The target was the ester cyclase of Desulforhopalus sp. IMCC35007.

Target sequence: MLCKKFAVQLRTAIPNISIVDIKFLTQDVNTIVWQRAFKGRHEGEMQGIPPSGKKVRWVDLVVTRFENGKIAEEWVVSGLMGELLLKVSRS

Starting nanobody (VHH), numbered sequentially along the chain: QVQLVESGGGSVQAGGSLRLSCAASGKTLLISTMGWFRQAPGKEREGVAALDVNDGETYYADSVKGRFTVSLDNAKNTVYLQMNSLKPEDTALYYCAAPPGLLAGGIDPNWYYYWGQGTQVTVSA

Co-folded model of the target and the binder:
């Protein structure tokens, strides 16, 4: 789940974060399943993981449910933490 | 699978006004923020203004505060940029953009993924 607070944490840890791809997988009337791919350099602490200084790239699988034209819920399976742990462990 | 179309650009004398429009279509339910950016010849693209469509929060570059206003037409999936007191340095190609999902970054272009084709604004001295 991404909210404004999480986005600030993410930008602090990976200041040059950028989006490299978006894929729509499926949808029904009010729910979209999609992927988003990111890249950047791991320069700050993120959820207890100290910075590795390395380039990171990951994908999120997102399910977004809408009500009245607005986002009501999101479920996120993120590759971020695994990528950060891998890069720290290899240093 | 989001399309953004800008309109309303043109030529105007310094001190004049223009109103830009950005119409969104496609999978517009994923749009949480609509942003305006501009690029003058030989310069990098810079953020101008943005509006979070869920809570109404607005963001402005310091160079346009008090002169430009971003607003939303809820019924039409359309965001506007009202540009008042225009200066020659506002001359640029203006882009509408949107980030994927809830990844709002204010006016930082790195967080925006969907981009329109741009509409030219020219301000004569």
């Amino acid at each position: 789940m991404l909210c404004k607070k999480f986005a600030v944490q993410l930008r602090t840890a990976i200041p040059n974060i950028s989006i490299v791809d978006i894929k729509f997988l499926t949808q029904d009337v009010n729910t979209i399943v999609w992927q988003r791919a990111f890249k950047g350099r791991h320069e700050g602490e993120m959820q207890g993981i100290p910075p590795s200084g390395k380039k990171v790239r990951w994908v999120d699988l997102v399910v977004t449910r809408f009500e009245n034209g607005k986002i009501a819920e999101e479920w996120v399976v993120s590759g971020l933490m695994g990528e950060l742990l891998l890069k720290v462990s290899r240093s | 699978q989001v399309q953004l179309v800008e309109s309303g650009g043109g030529s105007v004398q310094a001190g004049g006004s223009l109103r830009l429009s950005c119409a969104a279509s496609g999978k517009t339910l994923l749009i949480s923020t609509m942003g305006w950016f501009r690029q003058a010849p030989g310069k990098e693209r810079e953020g101008v203004a943005a509006l979070d469509v869920n809570d109404g929060e607005t963001y402005y570059a310091d160079s346009v505060k008090g002169r430009f206003t971003v607003s939303l037409d809820n019924a039409k999936n359309t965001v506007y940029l009202q540009m008042n007191s225009l200066k020659p340095e506002d001359t640029a190609l203006y882009y509408c953009a949107a980030p994927p999902g809830l990844l709002a970054g204010g006016i930082d272009p790195n967080w925006y993924y969907y981009w329109g084709q741009g509409t030219q604004v020219t301000v004569s001295a």

All structures and binding outcomes described here were predicted by computation, and none came from an assay.

The first step, Y113R in the binder's CDR3, was predicted to be deleterious. The tyrosine had lain against the target's strand residues I19, D21 and I22, whereas the arginine variant could not be placed with confidence. Although arginine could in principle pair with D21, the two isoleucines probably suited an aromatic ring better. The starting nanobody remained the working design.

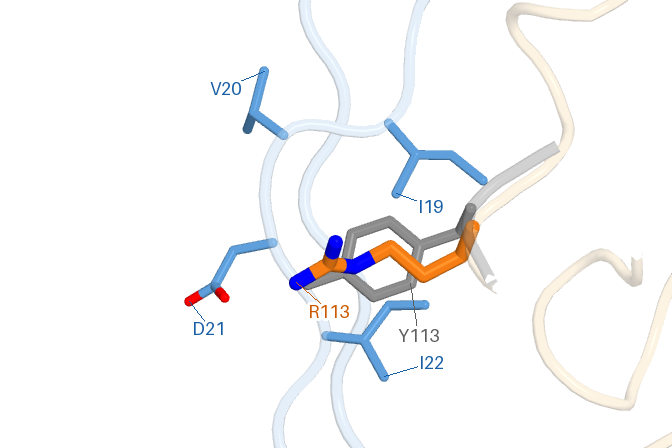
Y113R beside target I19, V20, D21 and I22, with the old side chain in gray, the new one in orange and target residues in blue. Throughout, dashed lines are the polar contacts of just the one model drawn; the text goes by what most predictions agree on, which may be fewer bonds.

L102R, also in CDR3, came out ahead in the prediction and was carried forward. Leucine had touched target I71 and E74, and arginine kept only I71, so no new salt bridge explained the gain. Changes nearby may have contributed: binder A104 met target K4, and binder N110 met target R11 and hydrogen-bonded to the I17 backbone, although binder D52 lost its salt bridge to K4.

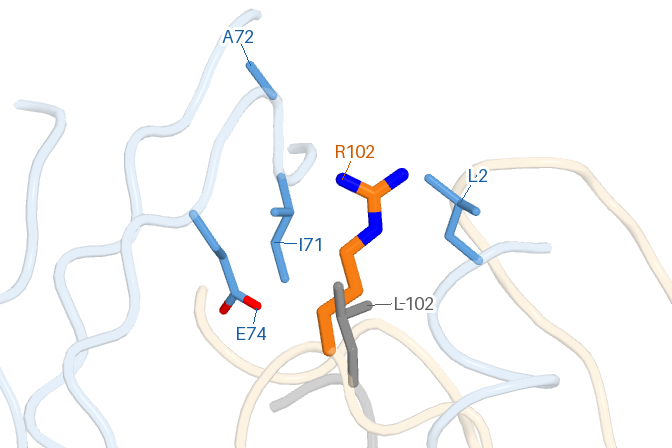
L102R beside target I71, A72 and E74.

The CDR3 pair P100M+L103Y was far inferior by the score and was dropped. Proline had rested on target I19, I22 and W34, while leucine had only grazed I19 and R36. No reliable binding mode remained, perhaps because one or both larger side chains lacked room.

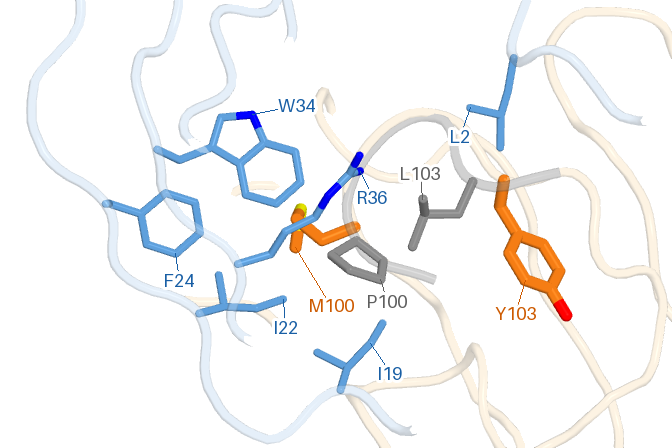
P100M+L103Y among target I19, I22, W34 and R36.

P100V came out behind the working design and was set aside. Valine kept target I22 and W34 but lost I19. Binder D52 and R102 regained target K4 and E74, respectively, but binder A104, N110 and W111 each lost a contact with the target helix, suggesting that removing the rigid proline had shifted CDR3.

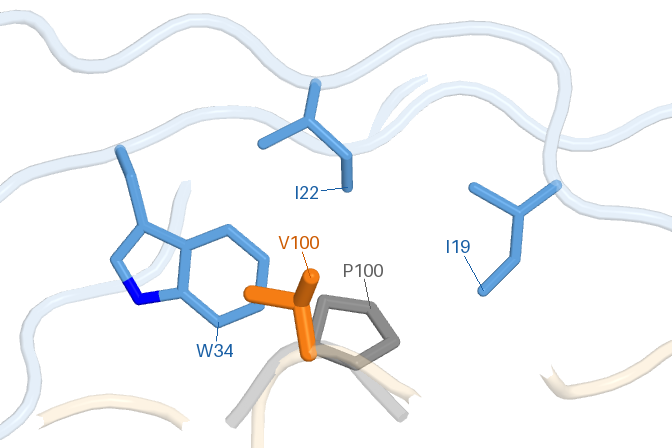
P100V beside target I19, I22 and W34.

L30K+N54K+Y59L+A104D, spanning all three CDRs, was predicted to be strongly deleterious and was discarded. Binder L30 had occupied a largely hydrophobic target patch formed by F24, I32, W34, T64 and F66. Binder N54 and Y59 had hydrogen-bonded to the target's I71 backbone and K4, respectively, and binder A104 had touched target C3 and K4. The variant had no dependable placement. Burying lysine in the patch was a plausible cause, though not an isolated one.

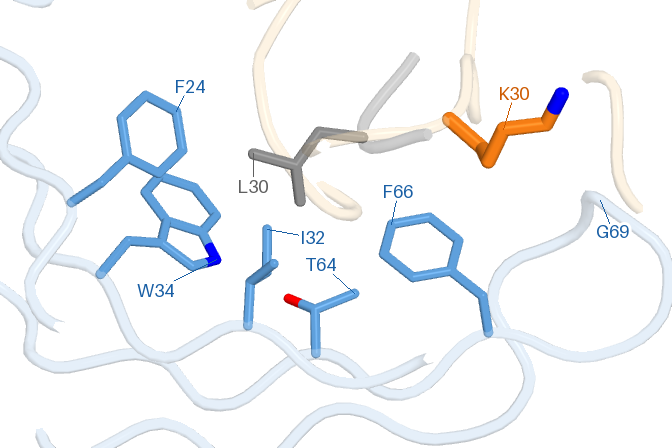
L30K among target F24, I32, W34, T64 and F66.

P100V+N110I in CDR3 was superior by the score, and both mutations entered the working design. Valine again held target I22 and W34. Isoleucine gave up the hydrogen bond to the target's I17 backbone and instead packed against N16 and I17 as well as R11. Backbone hydrogen bonds also appeared from binder N54 to target K70 and from binder R102 to target E74. Since P100V alone had fallen behind, the gain pointed to N110I, probably through its broader nonpolar contact.

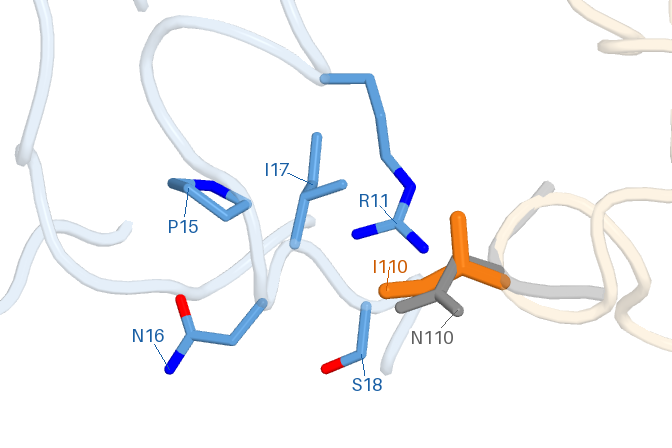
N110I beside target R11, N16 and I17.

The next step, D52L+N54G+E57D+G101H, came out far behind and was not kept. In CDR2, D52 and E57 had formed salt bridges with target K4, and N54 had hydrogen-bonded to target K70 and I71. In CDR3, G101 had skimmed target W34, I71 and E74. The complex could no longer be modelled confidently, which might reflect lost polar contacts, crowding by histidine, or both.

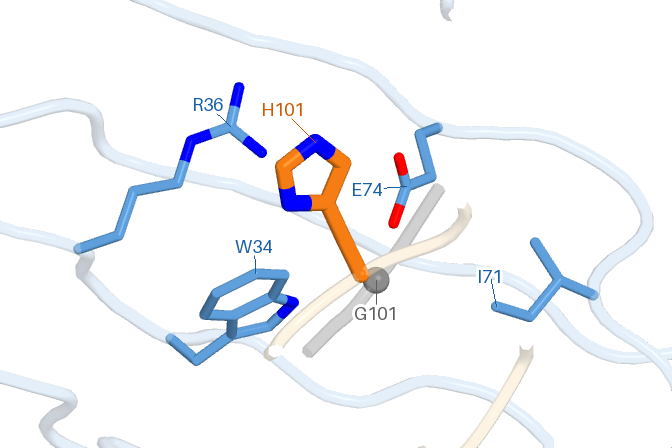
G101H near target W34, R36, I71 and E74, with the variant overlaid on the earlier design's pose.

In CDR1, L30P was inferior by the score, so leucine stayed. Proline retained most of the hydrophobic patch but lost target I32. Its neighbours also rearranged: binder K27 left target F24 and Q27, binder L29 moved from target F66 to F24, and binder T28 reached F66. The short, constrained ring apparently seated this version of the loop less well.

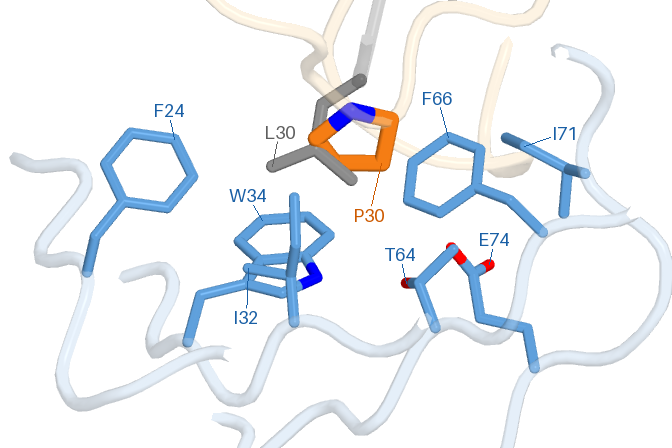
L30P among target F24, I32, W34, T64 and F66.

N54R+G101R was predicted to be strongly deleterious and was rejected. It replaced the asparagine bonded to target K70 and I71 and the glycine close to target W34, leaving no credible pose. As in the earlier variant that altered both positions, a bulky residue at 101 may not have fitted, but its effect could not be separated from the loss of N54.

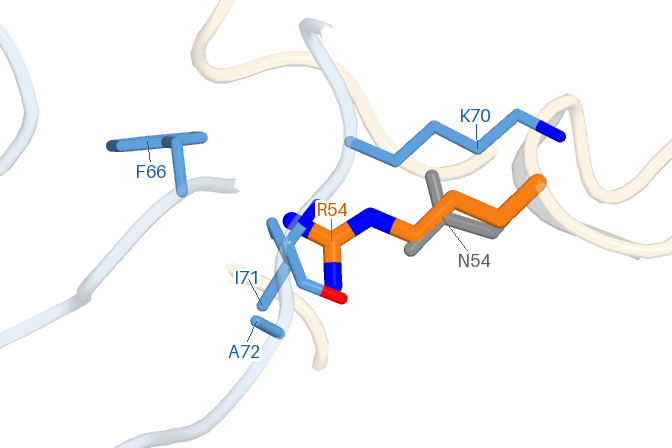
N54R near target F66, K70, I71 and A72, superimposed on the earlier design's pose.

K27L+E57W+W111I+Y113K fell far behind in the prediction and was also dropped. Binder K27 had contacted target F24 and Q27, and binder E57 had paired with target K4. In CDR3, W111 had covered target A7, L10, R11 and I17, while Y113 had lain along the target strand and hydrogen-bonded to the I22 backbone. Removing both aromatic rings may have been why no convincing complex emerged.

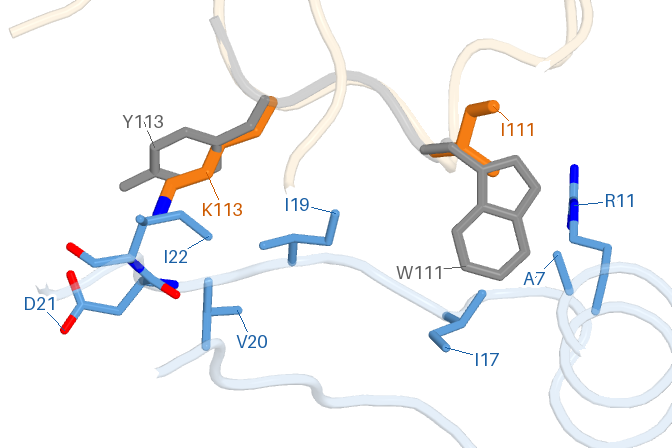
W111I+Y113K near target A7, R11, I17, I19 and I22, overlaid on the earlier design's pose.

D108E in CDR3 was predicted to be deleterious and was not adopted. The longer acid preserved the salt bridge to target R11, so the local chemistry offered little explanation. Elsewhere, binder K27 lost its hydrogen bond to target Q27, and binder I110 lost contact with target N16.

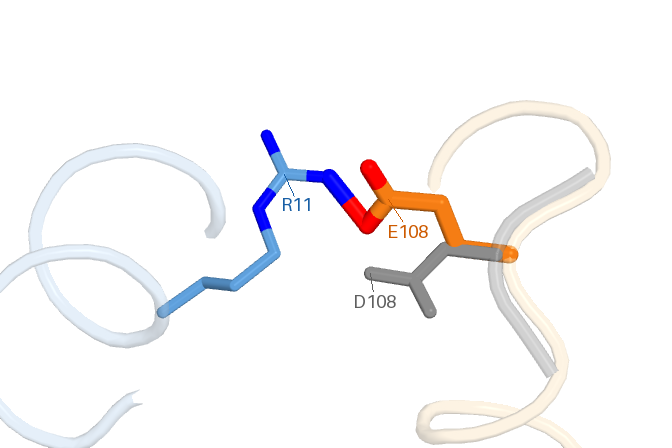
D108E beside target R11.

By the score, L30W+W111E was far inferior, leaving the working design unchanged. Both original residues had covered largely nonpolar target surfaces, around W34 and L10 respectively, and the variant could not be positioned reliably. Tryptophan may have overfilled the first site, while glutamate would have brought a charge and less surface to the second.

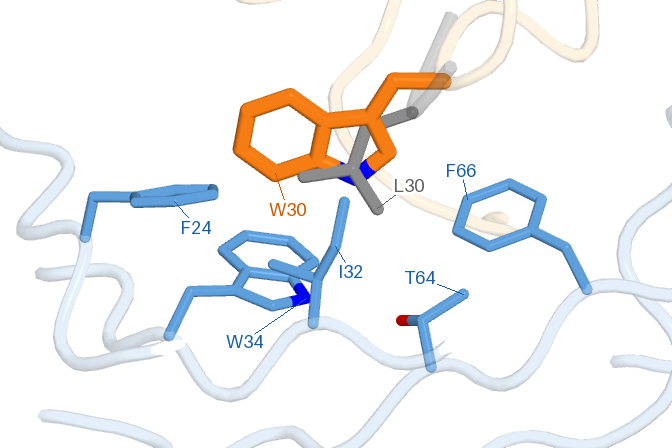
L30W among target F24, I32, W34, T64 and F66.

S32F+G105V came out ahead and became the working design. In CDR1, serine had only brushed target I71, whereas phenylalanine packed against both F66 and I71. In CDR3, valine reached A7 and V8 on the target helix, where glycine had made no lasting contact. Added hydrophobic burial at either site could have outweighed the loss of binder K27's contacts with target F24 and Q27.

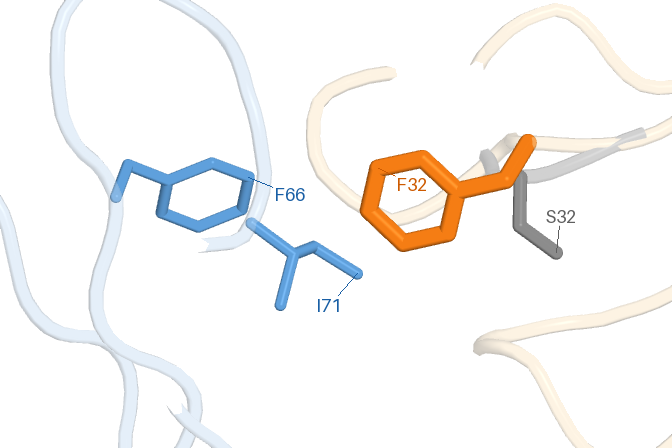
S32F beside target F66 and I71.

L30P+P99K+A104G+D108E was predicted to be beneficial, and all four mutations were retained. This time proline kept target I32 and traded F24 for I71, while binder L29 moved from target I32 onto I22, F24 and W34. Binder E108 added packing to the salt bridge with target R11. Position 99 made no steady contact before or after, and position 104 only glancing ones. Binder F32 lost target F66, and binder D55 its salt bridge to target K4. Because L30P and D108E had each been deleterious alone, their effects probably depended on the accompanying mutations or on the newly acquired F32 and V105.

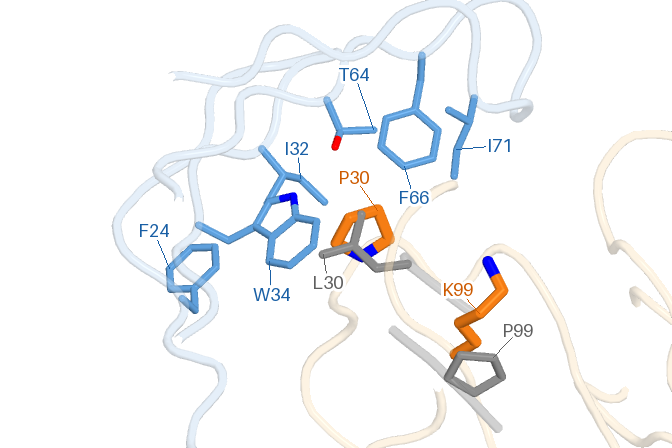
L30P+P99K with target F24, I32, W34, F66 and I71.

R102K+Y113R came out behind and was not carried forward. Binder R102 had by now formed hydrogen bonds to the backbone of target I71 and A72. Lysine, with fewer hydrogen-bond donors, lost these, although it kept C3 and E74 and packed against I71. Arginine at 113 held target I19 and I22 but not V20 or D21, and binder W111 lost target R11. Either mutation could have been responsible.

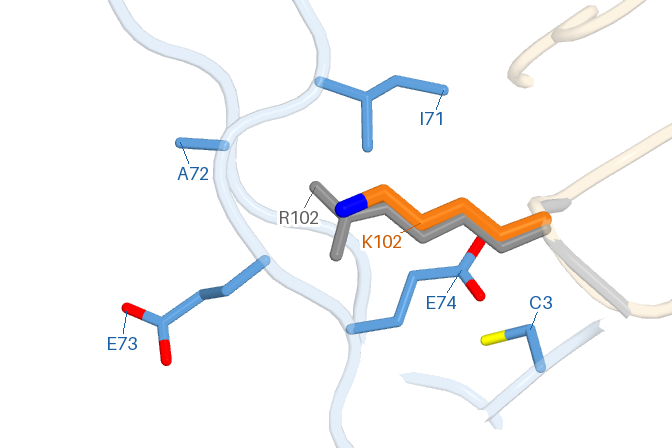
R102K beside target C3, I71, A72 and E74.

F32Q+L103S+Y113R+Y114R was far inferior by the score and was discarded. Binder F32 had touched target I71, and binder L103 target F6, A7 and R36. Binder Y113 had spanned the target strand from I19 to I22, with Y114 grazing its end. No trustworthy pose was found, plausibly because so much hydrophobic and aromatic surface had become polar or charged.

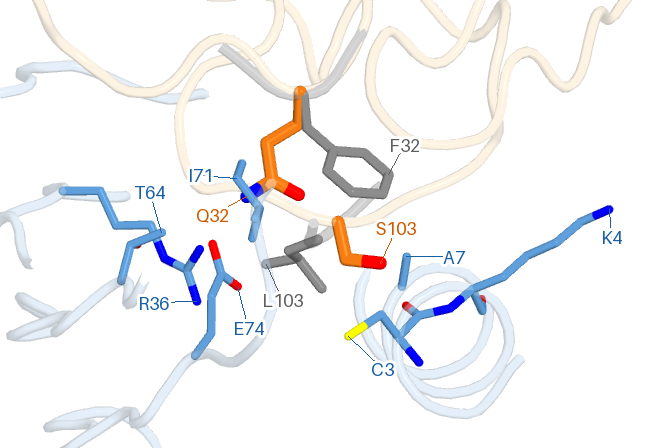
F32Q+L103S near target A7, R36 and I71, laid onto the earlier design's pose.

V100F was predicted to be strongly deleterious, and valine was kept. Phenylalanine held target W34 but exchanged I22 for F24. Meanwhile, binder L29 lost target I22 and W34, and binder P30 also lost W34. The large ring seemed to displace CDR1 from the surface it shared with CDR3, a cost that a new contact between binder R102 and target I71 did not offset.

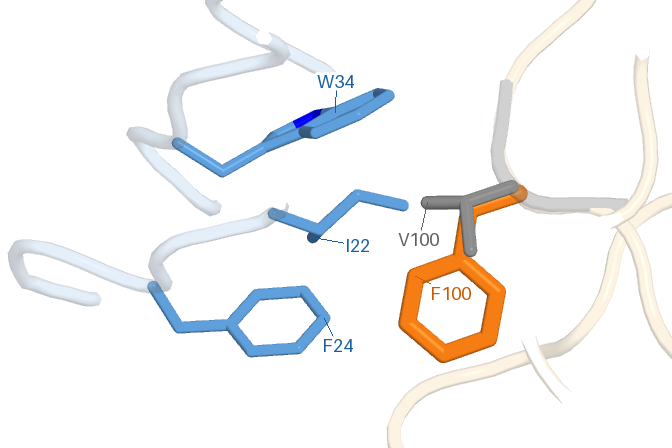
V100F beside target I22, F24 and W34.

The best design overall carried L30P+S32F+P99K+P100V+L102R+A104G+G105V+D108E+N110I. It came out far ahead of the starting nanobody in the prediction, with a confidently modelled interface.

Final sequence: QVQLVESGGGSVQAGGSLRLSCAASGKTLPIFTMGWFRQAPGKEREGVAALDVNDGETYYADSVKGRFTVSLDNAKNTVYLQMNSLKPEDTALYYCAAKVGRLGVGIEPIWYYYWGQGTQVTVSA

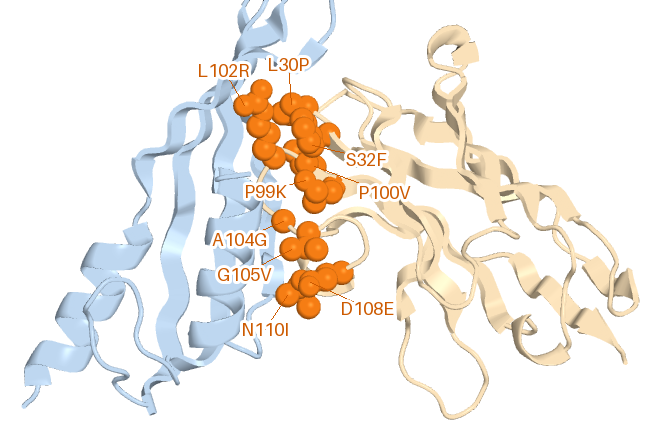
The final complex, with the target in pale blue, the binder in pale orange and side chains that differ from the start as orange spheres.

The predictions favoured a binder that covered the target's hydrophobic strand surface around W34 with compact nonpolar residues, here L29, P30 and V100, and placed an aromatic F32 against target I71. Along the neighbouring target strand, from K70 to E74, they favoured hydrogen bonding by binder N54 and R102. The target helix was best met by hydrophobic side chains at binder positions 103, 105, 110 and 111, with an acid at 108 paired to target R11, while target I19 to I22 suited a tyrosine at 113. The predictions argued against bulk at binder position 100 and arginine at 113. Less certainly, since the evidence came from combined mutations, they also disfavoured large or charged residues at 30 and 101 and the removal of N54 or W111. P30, V100 and E108 were favoured only in combination with other changes, each having come out behind when introduced alone.